Reshaping a minibinder against a plant O-methyltransferase domain

A phenylalanine in a loop near the end of the target chain offers a broad, nonpolar ring for a binder to rest against. It belongs to an O-methyltransferase domain-containing protein from flowering plants (Mesangiospermae), approached here by a helical minibinder of 68 residues. Every structure and every change in binding described below is a prediction, and none has been measured.

Target sequence: MSNHTKLIMKRILQIYKGFEGLKVLVDVGGGIGVTLSIITSKYPHIKGINYDLPHALANAPSYPGVEHVGGDMFESVHKGDAIFMKWILHDRSDEHCLKLLTNCFEALPDNEKVIIVESILHMAPKNTVSTNIPFEQDLLMLAQNPGGKERTQKEYETLAIKSGFFGCMVICSVYNSWVMEFPKTAHP

Starting binder: QGLSPREERIFQSKYRSYQEFREKNKNSKNKAYVRMMGEFFYRVLKYRIEKSGRMKLLAEVKRYLDAL

Predicted complex (target, then binder):
């Protein structure tokens, strides 16, 4: 899983430019902080907040530019300029996703966004080598929790709108996943 | 039924953004962009308009979109 995270994040950082101007980035459900460590290595001006349950952080290594903060994402989310979630929503029911996304909305300034990395049901990535679908499905199955589901683009947009965001912008594909943004306002 | 105070604040913010967009772009020659954003605003506003029972307003937003 760590090597898969490094591969995915290296490719995201090549294609996606939405981290570049951020001062404070919160990774919700970031585990021991590998994702943020990769981001802050490329963008040293970013302060990374690795936000997870206290027990998930108990043995998290110290990374330059990363602060580990304990909390429950279903109670509140740490404030930041943007919030990042990779493979968090697909593990959760719609009810849990709405509670989490509402907390994200309240934690963000009005002109900011949530950055989402997930698969999109019925949407094949254009830039992925076509495809070892059984291999990608095996990786997705390892990441799933009971009660989670894959979602269509329209289902992501509905979650965004119901939680207060302006919608779901599909930005780019990375292997078998998509980078999406849920902006609080209509202006880029 | 209806909007909570939080939902009302969200609605008013989105509706204000829609009004500003409509005014700023009333003479725009970029018709594809204006159509795309009009459809986006319709979907964003519809959820809370319906929840609040503001059906005259929904008709007005739909009429604007249909005229694009």
């Amino acid at each position: 899983m760590s090597n898969h995270t490094k591969l995915i994040m290296k490719r995201i950082l090549q294609i996606y430019k939405g981290f570049e101007g951020l001062k404070v980035l919160v990774d919700v459900g970031g585990g021991i902080g590998v994702t943020l460590s990769i981001i802050t290595s490329k963008y040293p001006h970013i302060k990374g907040i690795n936000y997870d349950l206290p027990h998930a952080l108990a043995n998290a290594p110290s990374y330059p530019g990363v602060e580990h903060v304990g909390g429950d994402m279903f109670e509140s989310v740490h404030k930041g300029d943007a919030i990042f979630m990779k493979w968090i929503l697909h593990d959760r029911s719609d009810e849990h996703c709405l509670k989490l996304l509402t907390n994200c909305f309240e934690a963000l300034p009005d002109n900011e966004k949530v950055i989402i990395v997930e698969s999109i049901l019925h949407m094949a990535p254009k830039n992925t080598v076509s495809t070892n679908i059984p291999f990608e499905q095996d990786l997705l199955m390892l990441a799933q929790n009971p009660g989670g589901k894959e979602r269509t683009q329209k289902e992501y947009e509905t979650l965004a709108i119901k939680s207060g965001f302006f919608g779901c912008m599909v930005i780019c594909s990375v292997y078998n996943s998509w980078v999406m943004e849920f902006p609080k306002t209509a202006h880029p | 039924q209806g909007l909570s105070p939080r939902e009302e604040r969200i609605f008013q913010s989105k509706y204000r953004s829609y009004q500003e967009f409509r005014e700023k772009n009333k003479n725009s020659k970029n018709k594809a962009y204006v159509r795309m954003m009009g459809e986006f605003f319709y979907r964003v506003l519809k959820y809370r308009i319906e929840k609040s029972g503001r059906m005259k307003l929904l008709a007005e937003v739909k009429r604007y979109l249909d005229a694009l």

The phenylalanine is F166. All target residues discussed here have numbers above 100, and lower numbers belong to the binder. At the start, the binder's first helix presents R6, I10 and K14 to the target, while its second presents F40, F41, R43, V44, Y47 and R48. Each variant is made from, and compared with, the best design so far, called the template.

The first variant is K14M. In the template, K14 lies against F166 and hydrogen-bonds to the backbone of G164 and K184. The substitution is predicted to be deleterious, and the variant cannot be placed on the target with confidence. Methionine keeps a long, flexible chain but has no hydrogen-bond donor, so the likely cost is the loss of those backbone bonds.

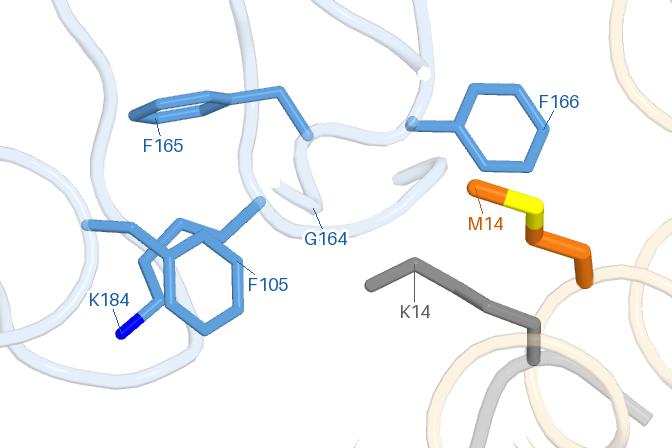
K14M, with the old side chain in gray, the new one in orange, and target residues including G164, F166 and K184 in blue. Only one of the repeated predictions is pictured each time, with dashes for its possible hydrogen bonds; a bond that most other predictions lack is treated as absent in the text.

M37V changes a second-helix residue that only grazes A186. Predicted binding is weaker, and no reliable bound arrangement emerges. So light a contact does not explain the result, although valine is shorter than methionine and its branched side chain is generally less at home in a helix.

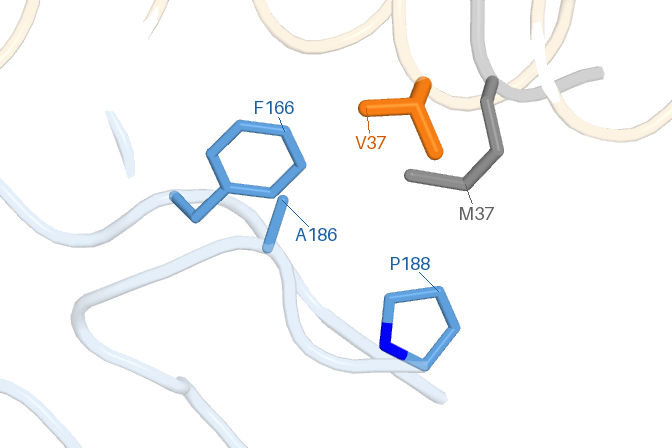
M37V beside target residues F166, A186 and P188.

R6A/F40N alters two helices. R6 forms a salt bridge with E106 and a hydrogen bond to the S163 backbone, while F40 rests on F166 and G167. The pair is computed to be unfavorable, leaving the binder's position uncertain. Alanine cannot make arginine's polar contacts, and asparagine is a poor replacement for a nonpolar ring. Either loss could be responsible.

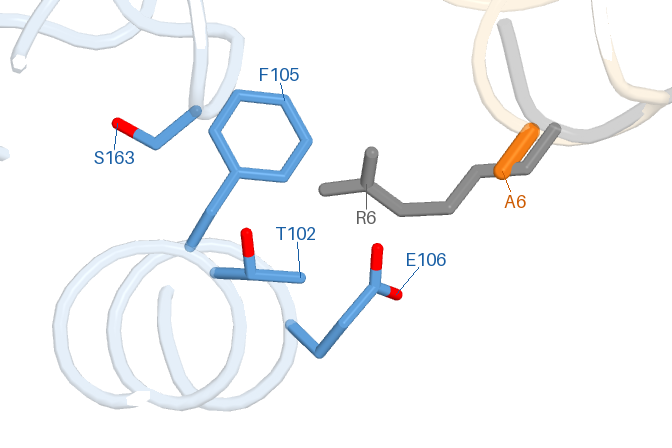
R6A, with the variant laid onto the template's pose, near target residues F105, E106 and S163.

In F41L/R48N, the residues replaced are a phenylalanine that touches F166 and A186 and an arginine that hydrogen-bonds to the backbone of I161 and K162. This variant is predicted to bind more weakly. Without a trustworthy model of its complex, we can only suggest that leucine covers less of F166, that asparagine is too short to reach the backbone, or both.

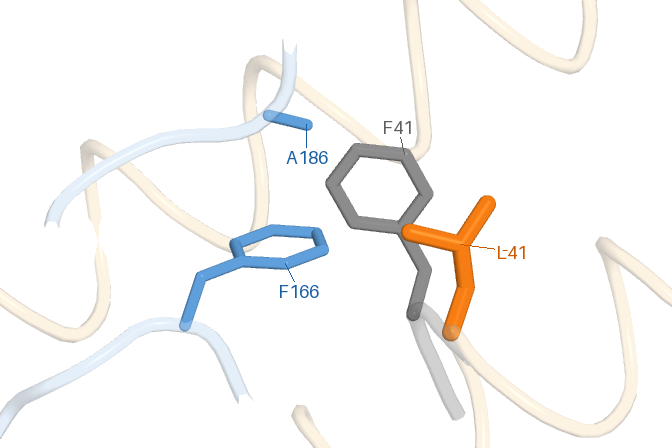
F41L with target residues F166 and A186.

K14R/Y47H replaces the lysine bonded to the target's loop, along with a tyrosine that lies across I161 and K162. Together the substitutions are expected to reduce affinity, and the new contacts cannot be assigned. Arginine keeps the charge but has a bulkier tip, while histidine offers less packing surface than tyrosine. Their effects cannot be separated here.

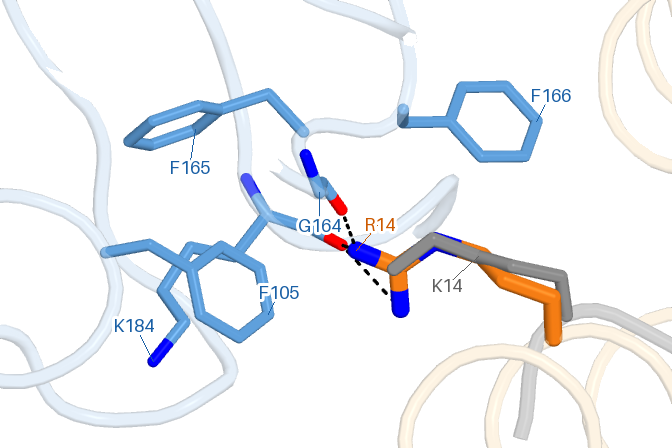
K14R among target residues G164, F165, F166 and K184.

R48K exchanges one positive residue for another where the binder meets the backbone of I161 and K162. It is predicted to be deleterious, with no dependable placement on the target. Charge alone is apparently not enough at this position. Lysine may lack the reach or the flat, broad end with which arginine approaches the backbone.

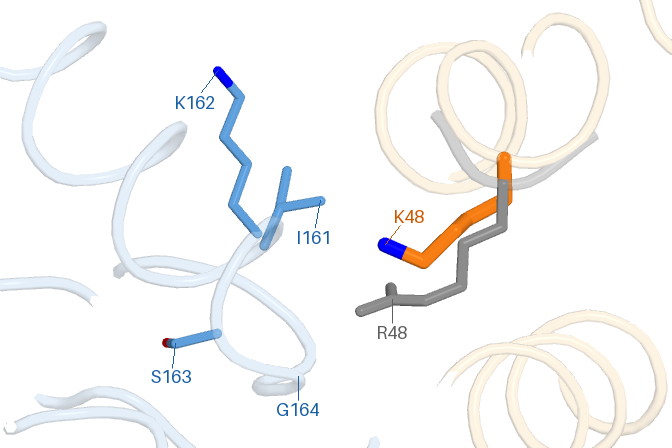
R48K next to target residues I161, K162, S163 and G164.

R48L puts a nonpolar side chain in place of the same backbone-bonding arginine. Predicted binding is weaker here too, and the bound geometry is unresolved. Leucine cannot donate a hydrogen bond. Taken with the lysine result, this suggests that the position needs a donor held at a suitable distance and angle.

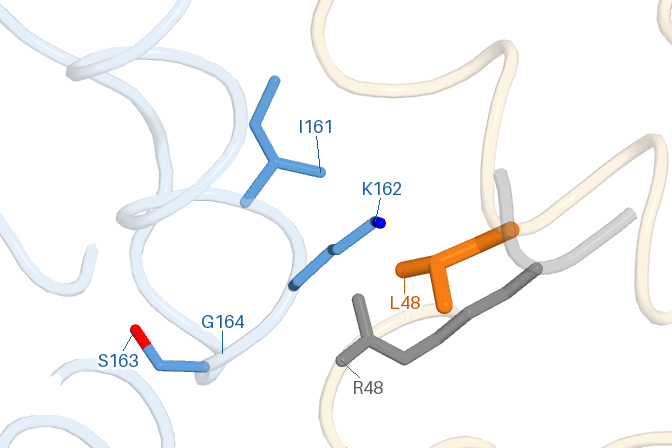
R48L and the target segment from I161 to G164.

K14E/R43K reverses the charge of the lysine beside F166 and replaces R43, which leans on E157 and forms a salt bridge with it. The combination is computed to be unfavorable and yields no convincing complex. Glutamate cannot donate hydrogen bonds to backbone carbonyls, and lysine may pair less well with E157, but neither substitution is tested alone.

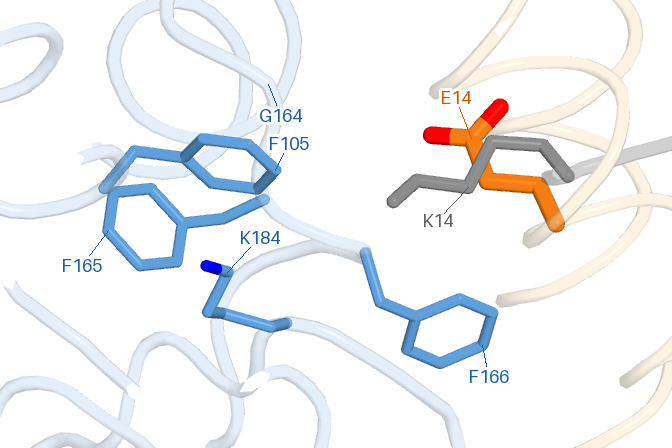
K14E with target residues including G164, F166 and K184.

R6L replaces the arginine that engages E106 and the S163 backbone, with no other change. The variant is predicted to bind more weakly, so the starting design is still the template. How it would sit on the target is unclear. Since leucine suits a helix well, the loss of the salt bridge and hydrogen bond is the more plausible cause.

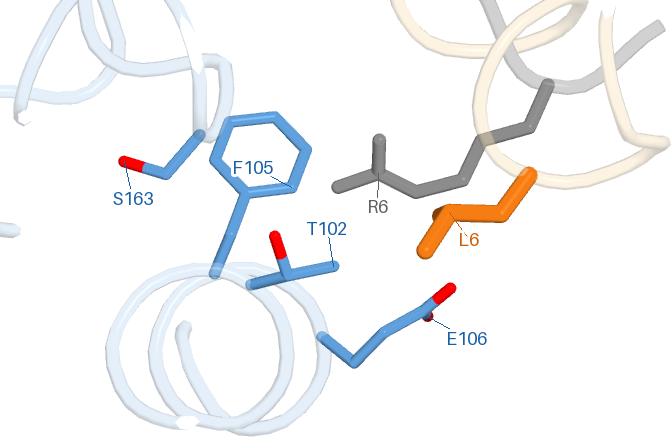
R6L near target residues T102, F105, E106 and S163.

R48Y brings an aromatic side chain to the position where arginine bonds to the backbone of I161 and K162. It is predicted to be beneficial, and this variant becomes the template. Y48 keeps the hydrogen bond to I161 but not the one to K162. Its rigid ring may hold a donor in place with less loss of flexibility than arginine or lysine, while leucine has no donor to offer.

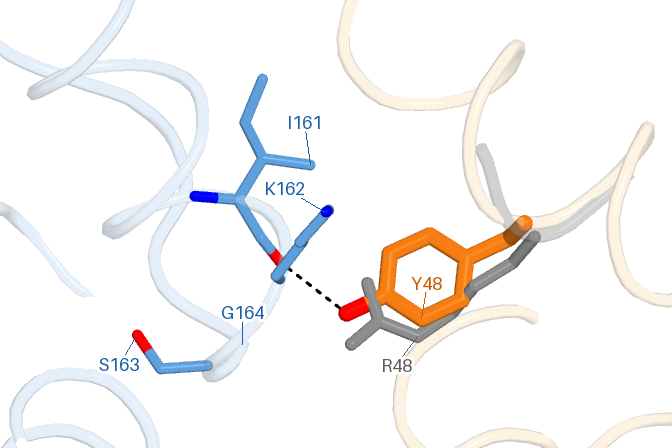
R48Y alongside target residues I161, K162, S163 and G164.

V61L lies in the binder's third helix, where valine makes no lasting contact with the target. The substitution is predicted to be neutral, and the template is unchanged. L61 also stays clear of the target, which fits the outcome. Elsewhere, F41 regains the contact with A186 that it has in the starting design, with no evident benefit.

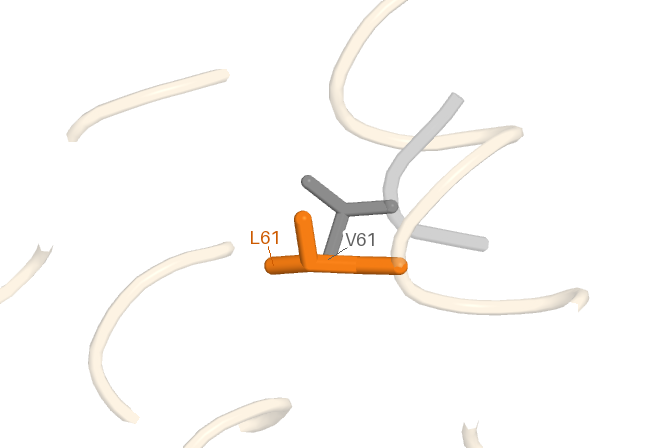
V61L, with no target residue close enough to be drawn.

V44A/V61L combines that substitution with a change in the second helix, where V44 sits against I161 and F166. Predicted binding is much stronger, and both substitutions join R48Y in the template. A44 touches F166 but no longer I161, L61 remains away from the interface, and F41 again meets A186.

Because V61L alone is computed to be neutral and gives the same F41 contact, V44A probably supplies the gain, though the two could cooperate. Alanine favors a helix more than valine does, and its small size may let the surrounding aromatic residues settle better against the target.

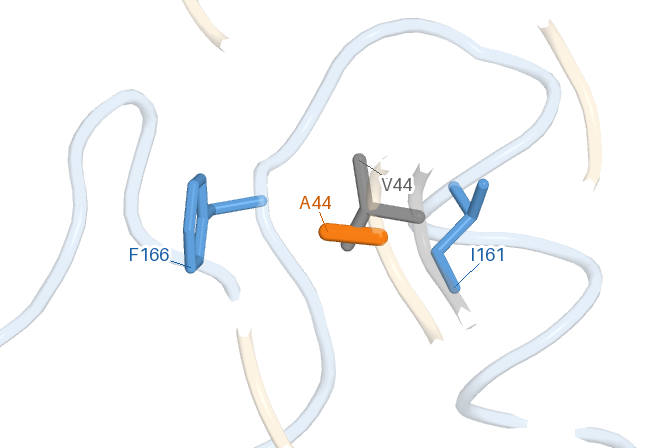
V44A with target residues I161 and F166.

R6K/Y48A changes the arginine paired with E106 and the S163 backbone, and the tyrosine bonded to the I161 backbone. It is expected to reduce affinity sharply, and the binder no longer has a well-defined position. Alanine removes both ring and donor, while lysine may not reproduce arginine's contacts. How the loss divides between them is unknown.

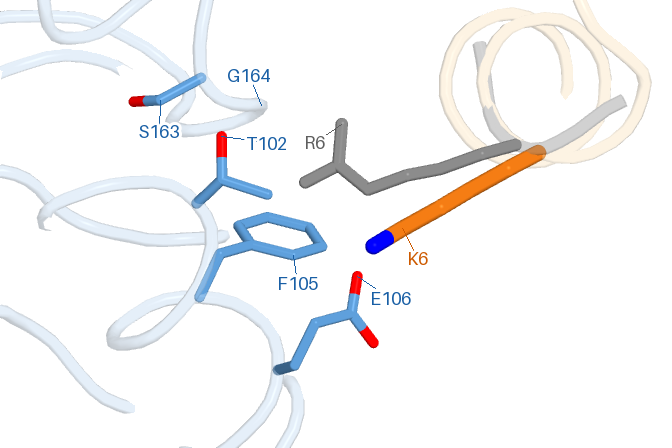
R6K, with the variant superimposed on the template's pose, near target residues F105, E106 and S163.

I10N places a polar amide in the first helix, where isoleucine nestles against F105 and G164. The change is computed to be strongly unfavorable. N10 only brushes those two residues. The likely lesson is that the F105 ring needs a nonpolar partner, since asparagine would give up favorable contact with water here and gain little in return.

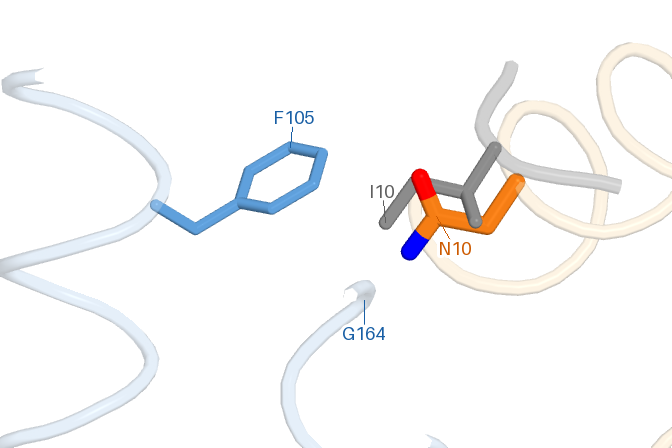
I10N beside target residues F105 and G164.

K14H replaces a lysine that, in the current template, lies on F166 and hydrogen-bonds to the backbone of G164 and F165. The variant is predicted to bind more tightly and becomes the template. H14 keeps the G164 bond and the F166 contact, and the binder's M37 now rests on F166 as well. Histidine supplies the donor that methionine lacks, on a compact ring that may fit the loop well and leave room for M37.

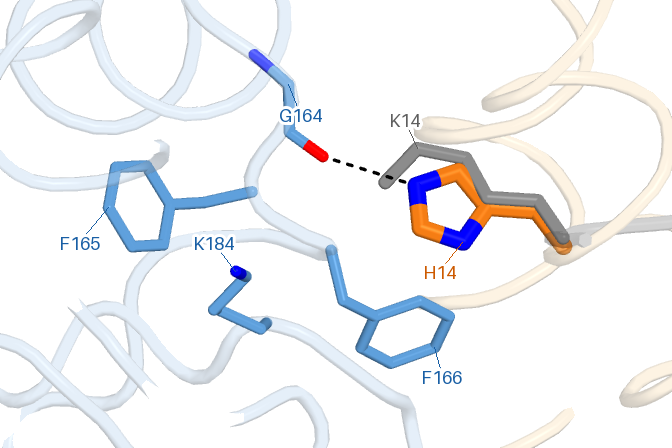
K14H among target residues G164, F165, F166 and K184.

H14Y enlarges the ring that bonds to G164 and touches F166. It is predicted to be strongly deleterious, so histidine stays. Yet Y14 is modelled with hydrogen bonds to the backbone of G164, F166 and K184, and it presses against all three and F165. These contacts do not explain the loss. The larger ring may crowd the loop or shift the binder, and a longer list of contacts need not mean stronger predicted binding.

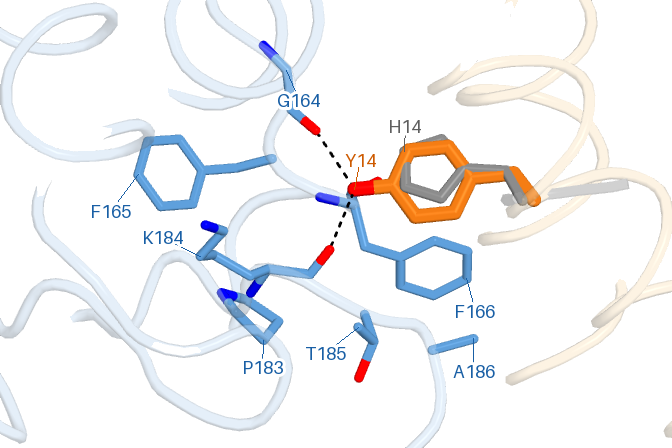
H14Y with target residues G164 to F166 and P183 to A186.

The best design overall is K14H/V44A/R48Y/V61L. It is predicted to bind much more tightly than the starting design, and its interface is modelled with confidence.

Final binder: QGLSPREERIFQSHYRSYQEFREKNKNSKNKAYVRMMGEFFYRALKYYIEKSGRMKLLAELKRYLDAL

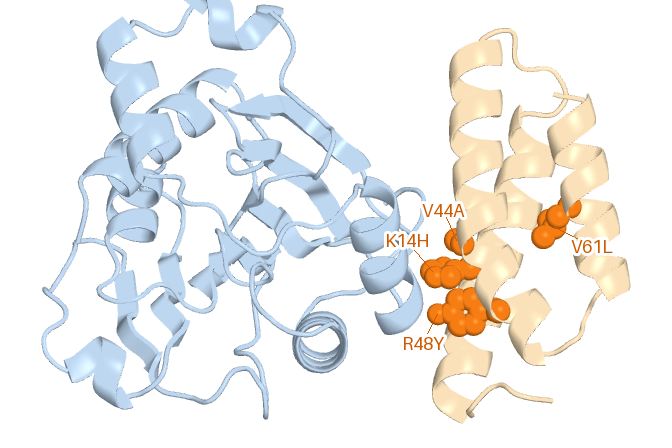
The whole final complex, with the target in pale blue, the binder in pale orange and the side chains that differ from the start as orange spheres.

The predictions favor a binder that surrounds the target's F166 with close-fitting side chains, here H14, M37, F40, F41 and A44, and offers hydrogen bonds to the nearby backbone. Position 14 does best with histidine, a compact donor to G164, and position 44 appears to prefer a small residue. Position 48 does best with tyrosine, a long, rigid donor to I161. In the first helix, they also favor nonpolar isoleucine at 10 against F105 and arginine at 6 for E106 and S163. F40 and F41 on F166, R43 on E157, and Y47 on I161 and K162 seem worth keeping, though each is changed only alongside another substitution.

The same predictions argue against methionine or tyrosine at 14, lysine or leucine at 48, leucine at 6, asparagine at 10 and valine at 37. On this surface, they reward side chains of the right size with well-placed donors more than added bulk or conserved charge.